Our target was ribosome-binding factor A, with this sequence: MVKESSYRAKRVSHLIQQEISQYLIEELPEMVGFLTVTGVEMPPDLLTAKISVSVLEKNRRESTLRLLQKKVPYFRKLLANRLNLRYNPQLIFVIDHSADYEEKIDQLLELVKKNEPEDKN

We started from this antibody Fv, its heavy (H:) and light (L:) chains each numbered sequentially: VH: QVQLVQSGAEVKKPGSSVKVSCKASGYTFDDLIINWVRQAPGQGLEWIGQIVVANDITNYNAKFQGRVTITVDKSTTTAYMELSSLRSEDTAVYFCAGENLDASPTGMAYWGQGTTVTVSS VL: DIQMTQSPSSLSASVGDRVTITCKASQDIGKWLAWYQQKPGKAPKFLIYYAYLLNWGVPDRFSGSGSGTDFTLTISSLQPEDFATYFCQQYYSLPRTFGQGTKLEIK

The predicted pose of the binder on its target:
């Protein structure tokens, strides 16, 4: 058994991430490379899971969240069948904006490189 | 939409029990968590407990452990909360509140109209 | 149990004002916090979950923010129908606990 409730939440979170990611590959192959599950977070009582997703095209984020929300019953059935959980958690899907921040940082770094003084000689 | 309709007001003597009903309609009963929350006159909200309908698992606030029983009848889509050994301090409006595990918002989104329980000699 | 403490206990404001209500948890609860609105004689109405996500049909003048122990509910331009008592509620752990409430009165 996991030694602490926080370790259990982390373990179940990883299992949820694995199962949902596999479902996307198998059942929504047209979204592969487009939609990625980037993390799952759960509170210690394991009644709710926040599922973070990255959507490659920013203009598709809202429609993708709506698609995922419509599939919540399927995801919860999948999790109930595949995992030995006391509670089948309620699911929240949110957008992971990490790629947006990385893009901004890369753009700033390129500007710094362009503005560096040229070598004298 | 989920609708929750509760049984009518009750006047009880100290030491007796009360059983409040909460009939759900408009959605799949097995997808619900039914919470019970009370509000004493002029006071805030106090969570009593919950039942995860699909698997009959109950969780109680320790303050009420030993005095409260939460049950469901799936054939009538009705939840019940029974509180025993009533005291004058148990005088309150008792609400049932539903969470739809297959829906987007994670929380007590659907509330019954409340049942006033008055405990007096 | 996780104690939720709201401030202020009550406030008065005018239509059009920006109003902020705060909620403090006795321990780190991440973003596992909800807000409810309750009018006299009525059941609570679910407003916000996960600290900042609006429930269906909630006007966008309502917003939530915060993480950890400190949370806020903001009404950007107060309307007459916003007169009510507001409660925060943690759902990080069992038992579920509510703040004591903040009564918002319209001048």
């Amino acid at each position: 058994m996991v030694k602490e409730s926080s370790y259990r939440a982390k373990r179940v979170s990883h299992l949820i991430q694995q199962e949902i990611s596999q479902y996307l590959i198998e059942e929504l192959p047209e979204m592969v490379g487009f939609l990625t599950v980037t993390g799952v977070e759960m509170p210690p009582d394991l009644l709710t899971a926040k599922i973070s997703v990255s959507v490659l095209e920013k203009n598709r984020r809202e429609s993708t969240l709506r698609l995922l929300q419509k599939k919540v019953p399927y995801f919860r059935k999948l999790l109930a069948n595949r995992l030995n959980l006391r509670y089948n958690p309620q699911l929240i899907f949110v957008i992971d904006h990490s790629a947006d921040y990385e893009e901004k940082i890369d753009q700033l770094l390129e500007l710094v490189k362009k503005n560096e003084p040229e070598d004298k000689n | 939409q989920v609708q929750l309709v509760q049984s009518g007001a009750e006047v009880k003597k100290p030491g007796s029990s009360v059983k409040v009903s909460c009939k759900a309609s408009g959605y799949t009963f097995d997808d619900l968590i039914i919470n019970w929350v009370r509000q004493a006159p002029g006071q805030g909200l106090e969570w009593i407990g919950q039942i995860v309908v699909a698997n009959d698992i109950t969780n109680y606030n320790a303050k009420f452990q030993g005095r409260v029983t939460i049950t469901v009848d799936k054939s009538t889509t009705t939840a019940y909360m029974e509180l025993s050994s009533l005291r004058s301090e148990d005088t309150a409006v008792y609400f049932c509140a539903g969470e739809n595990l297959d829906a987007s918002p994670t929380g007590m989104a659907y509330w019954g109209q409340g049942t006033t329980v008055t405990v007096s000699s | 149990d996780i104690q939720m403490t709201q401030s202020p206990s009550s406030l008065s404001a005018s239509v059009g004002d920006r109003v902020t209500i705060t909620c403090k948890a006795s321990q780190d609860i991440g973003k596992w916090l909800a807000w409810y609105q309750q009018k006299p004689g009525k059941a609570p109405k679910f407003l916000i979950y996960y600290a900042y996500l609006l429930n269906w049909g909630v006007p966008d003048r309502f917003s939530g923010s915060g993480s950890g122990t400190d949370f806020t509910l903001t009404i950007s331009s107060l309307q007459p129908e916003d007169f009510a008592t507001y409660f925060c509620q943690q759902y990080y752990s069992l038992p579920r606990t509510f703040g004591q409430g903040t009564k918002l009165e319209i001048k």

Every structure and every effect on binding here was computed rather than measured.

## Mutant 1: CDR-L1

After L:G30K, the binder was predicted to show a large loss in affinity relative to the starting design, our first reference. The glycine had made no steady target contact, yet with lysine the antibody could not be placed reliably. The contacts did not explain this; perhaps the loop needed glycine's backbone freedom.

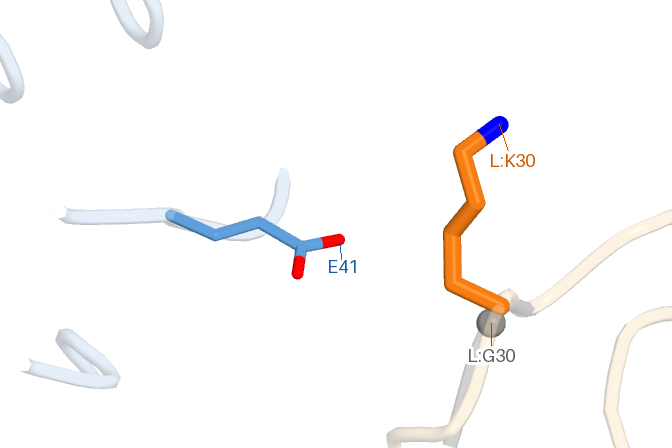
L:G30K beside target E41, with the old residue gray, the new side chain orange and the target blue. In every panel, a dashed line is a polar contact in that particular model; the text follows the consensus of the predictions, so the two can differ.

## Mutant 2: CDR-H3, L2 and L3

We examined binding for H:G107R, L:Y52T, L:Y91H and L:Y92E together, and the computed result was a large loss. L:Y92 had rested against P44 (target residues carry no prefix), while the other three only grazed the target. No convincing complex emerged. Trading an aromatic ring on proline for a charge may have contributed.

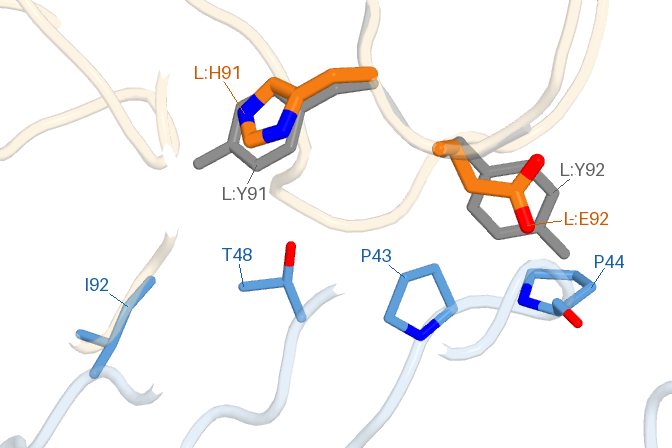
L:Y92E and L:Y91H laid onto the reference pose, near P43, P44, T48 and I92.

## Mutant 3: CDR-H3

For H:P105V, binding probably improved, according to the prediction, and this became the reference. Proline and valine both made a backbone hydrogen bond to Q90, so the contacts offered no explanation. Possibly, removing proline's ring let the loop settle better against that target strand.

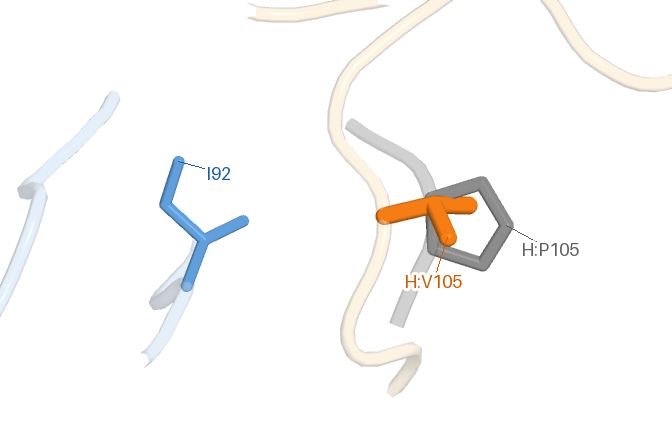
H:P105V next to target I92.

## Mutant 4: a threonine and three aromatics

After H:T106H, L:W32F, L:Y50W and L:Y91T, predicted affinity fell far below the reference. Consider what these residues had been doing. L:W32 had covered E41, M42, P43, T48 and K50, and L:Y50 had hydrogen-bonded to E41 and K50. H:T106 had nestled against T48, Q90 and I92, with L:Y91 also on T48. Reshaping so much of one patch plausibly spoiled the fit, and no dependable pose remained.

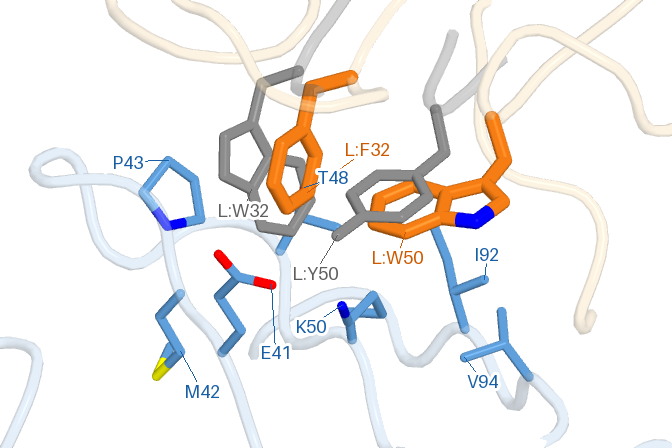
L:W32F and L:Y50W with target residues including E41, T48, K50 and I92.

## Mutant 5: three hydrophobic positions

When we examined H:I57T, L:W32Q and H:L101Y, the modelled result was a steep loss in binding. H:I57 had leaned on R86 and Y87, and H:L101 on Q90, its backbone bonding to R76. The mutant's placement was uncertain, but glutamine seemed unlikely to replace the broad face of L:W32.

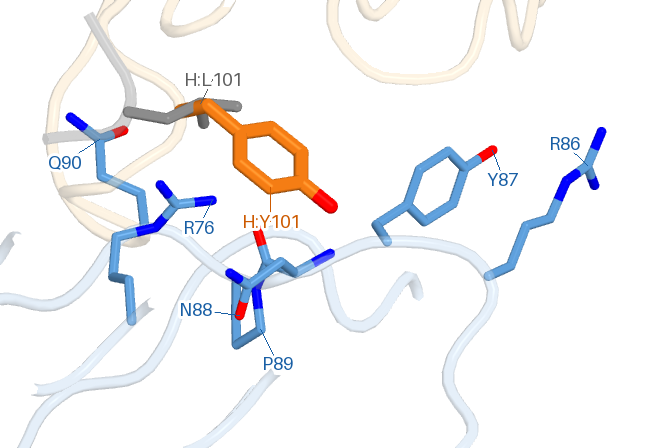
H:L101Y overlaid on the reference pose, near R76 and R86 through Q90.

## Mutant 6: CDR-H2, H3 and L1

For H:I57F, H:N59K, H:L101I and L:W32V, binding was expected to deteriorate sharply. The same three positions changed, along with H:N59, which had hydrogen-bonded to Y87. Shrinking the tryptophan was again a suspect, but with four changes and no trustworthy structure, we could not assign blame.

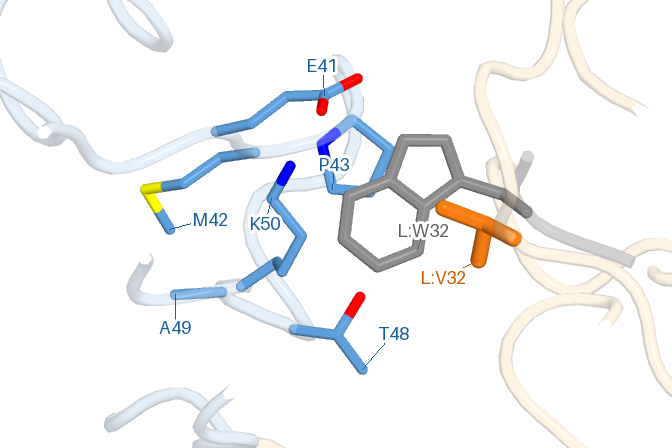
L:W32V laid onto the reference pose, facing E41 to P43 and T48 to K50.

## Mutant 7: CDR-L2

After L:N55L, the binder showed a predicted loss in affinity, so the reference stood. Neither asparagine nor leucine held a steady contact with the target. Any effect was presumably indirect, perhaps through the support of neighbouring loops.

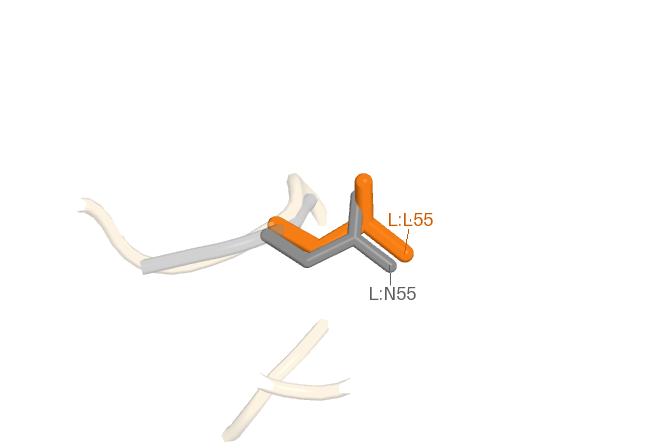
L:N55L, with no target residue near enough to draw.

## Mutant 8: CDR-H2 and H3

We examined binding for H:V52I, H:A54E, H:L101Q and H:A103G, and the computed result was a gain, so all four entered the reference. H:Q101 kept leucine's backbone bond to R76 and its contact with Q90. It also lay against R76 and hydrogen-bonded to the backbone of N88, something an amide side chain can do and leucine's cannot.

That was an attractive explanation, though nothing isolated it. H:I52 stayed on Y87, H:E54 made no steady contact, and H:G103 merely brushed V72 and L91. Meanwhile, Y87 gained packing from H:N55 and lost its hydrogen bond to H:N59.

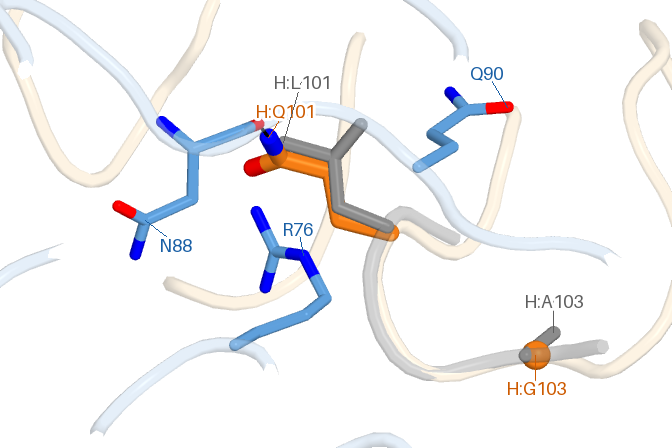
H:L101Q and H:A103G with target R76, N88 and Q90.

## Mutant 9: CDR-H3 and L2

For H:Q101Y, H:G103M and L:Y50T, modelled binding deteriorated greatly. H:Y101 still lay against R76 and Q90 but lost the hydrogen bonds to R76 and N88, and H:M103 only skimmed L91. L:T50, presumably too short, lost the bonds to E41 and K50. Contacts from L:W32 to A49 and L:Y92 to P43 also went. A new salt bridge from H:E54 to R76 evidently did not compensate.

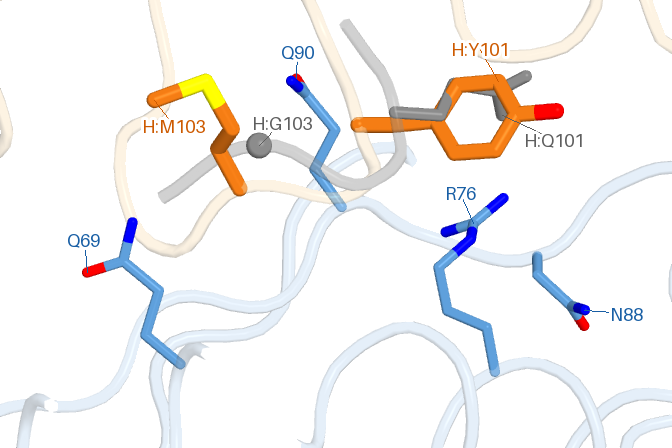
H:Q101Y and H:G103M among Q69, R76, N88 and Q90.

## Mutant 10: a serine and three tyrosines

After H:S104R, L:Y49L, L:Y52R and L:Y92L, the binder was expected to lose much of its affinity. H:S104 had sat against Q69, framework residue L:Y49 against I92, and L:Y92 against P43 and P44, while L:Y52 hardly reached V94. No clear binding mode survived, possibly because flat rings had suited those nonpolar surfaces better than leucines.

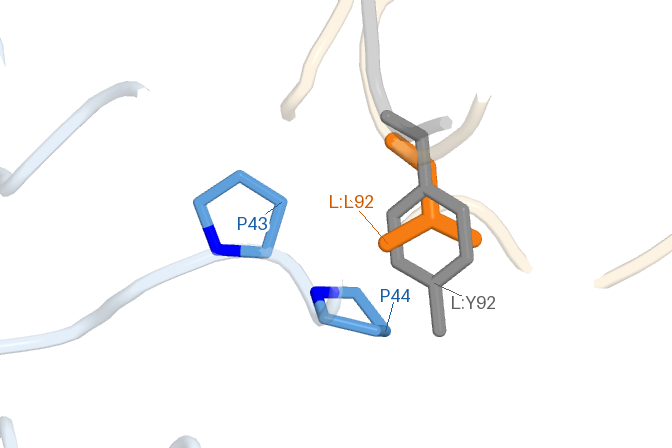
L:Y92L beside target P43 and P44.

## Mutant 11: CDR-L2 and L3

We examined L:Y50R, L:L53D, L:Y92R and L:S93R, and the result was a large predicted loss in binding. L:L53 had lightly touched I92 and V94, and L:S93 had grazed D45, but both tyrosines had made substantial contacts. Arginine at L:50 might have been repelled by K50, although the complex was too uncertain to tell.

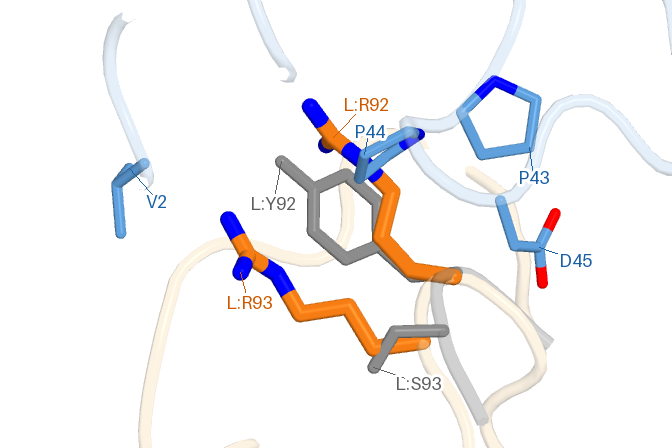
L:Y92R and L:S93R superimposed on the reference pose, with V2, P43, P44 and D45.

## Mutant 12: CDR-H3, L1 and L3

For H:Q101Y, L:W32Y and L:Y92M, binding was predicted to deteriorate severely, with no reliable pose. The hydrogen-bonding glutamine and two rings around P43 were replaced together. Keeping L:32 aromatic was not enough in this combination.

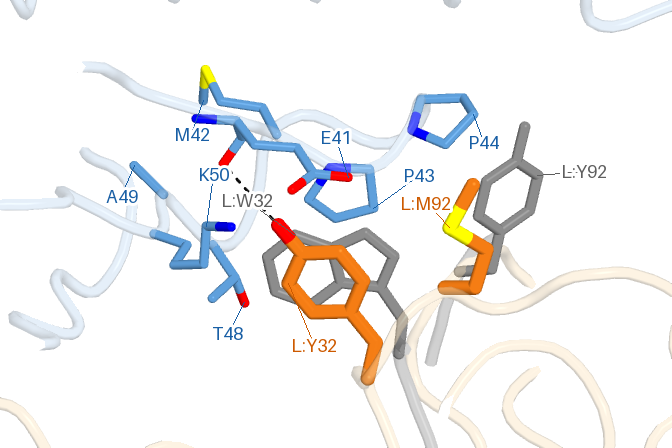
L:W32Y and L:Y92M with E41 to P44 and T48 to K50.

## Mutant 13: CDR-H1, H2 and H3

After H:I33R, H:I57V and H:D102F, the binder showed a computed gain in affinity and became the reference. H:I33 had scarcely reached Q90, whereas the longer arginine lay on L47 and hydrogen-bonded to the backbones of L47 and N88, despite the nearby positive charge of R76. H:F102 gave up aspartate's salt bridge to R76, packed against both P73 and R76, and bonded through its backbone to Q69. H:V57 kept R86 but let go of Y87.

Around them, H:E54 took over the salt bridge, and the H:G103 backbone bonded to Q69 and Q90. H:Q101 lost its bond to R76, and L:W32 its packing on A49 and K50. The added backbone bonds may have outweighed those costs, but the credit belonged to the set.

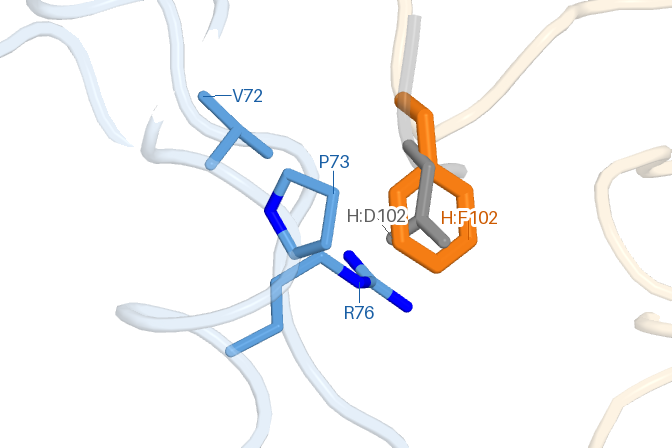
H:D102F beside target V72, P73 and R76.

## Mutant 14: CDR-H3 and the light framework

We examined H:G103R, H:S104V and L:Y49F, and the predicted result was a large loss in binding. H:R103 kept the backbone bond to Q90 but lost the one to Q69, while H:V104 still rested on Q69. L:F49, lacking tyrosine's hydroxyl, now only grazed I92. Perhaps H:103 had little room, since methionine there had also accompanied a loss, though neither was tested alone.

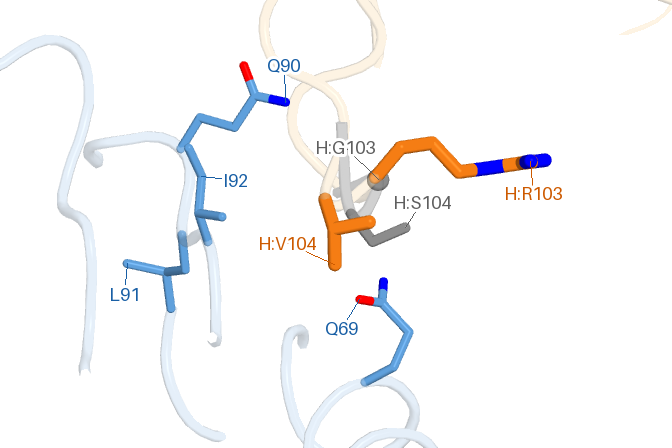
H:G103R and H:S104V with Q69, Q90, L91 and I92.

## What the target favored

The best design was mutant 13, predicted to bind far better than the start: VH: QVQLVQSGAEVKKPGSSVKVSCKASGYTFDDLRINWVRQAPGQGLEWIGQIIVENDVTNYNAKFQGRVTITVDKSTTTAYMELSSLRSEDTAVYFCAGENQFGSVTGMAYWGQGTTVTVSS VL: DIQMTQSPSSLSASVGDRVTITCKASQDIGKWLAWYQQKPGKAPKFLIYYAYLLNWGVPDRFSGSGSGTDFTLTISSLQPEDFATYFCQQYYSLPRTFGQGTKLEIK

It carried H:I33R, H:V52I, H:A54E, H:I57V, H:L101Q, H:D102F, H:A103G and H:P105V.

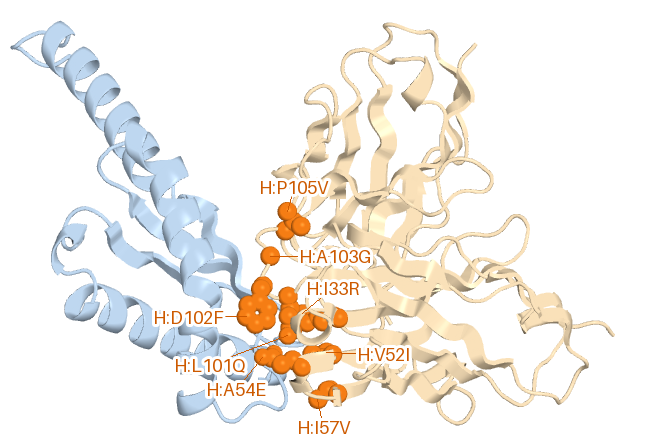
The final complex, with the target pale blue, the binder pale orange and the changed side chains as orange spheres.

So what should we take away? The predictions favored a CDR-H3 whose backbone bonded to Q90 and Q69, with glycine at H:103, valine at H:105 and a compact threonine at H:106. Around R76, they favored glutamine at H:101, an aromatic at H:102 and an acid at H:54. Arginine at H:33 reached the target's backbone, while aliphatic H:52 and H:57 covered Y87 and R86. Of the retained mutations, only H:P105V was tested alone.

On the light chain, they favored the original residues: L:W32 and L:Y92 over the stretch from E41 to P44, L:Y50 bonding to E41 and K50, L:Y49 on I92, L:L94 on L47, and L:R96 paired with D45. Every mutant that touched this chain fared worse, though most carried several changes. The predictions argued directly against L:G30K and L:N55L, and more tentatively against replacing those aromatics or adding bulk at H:103.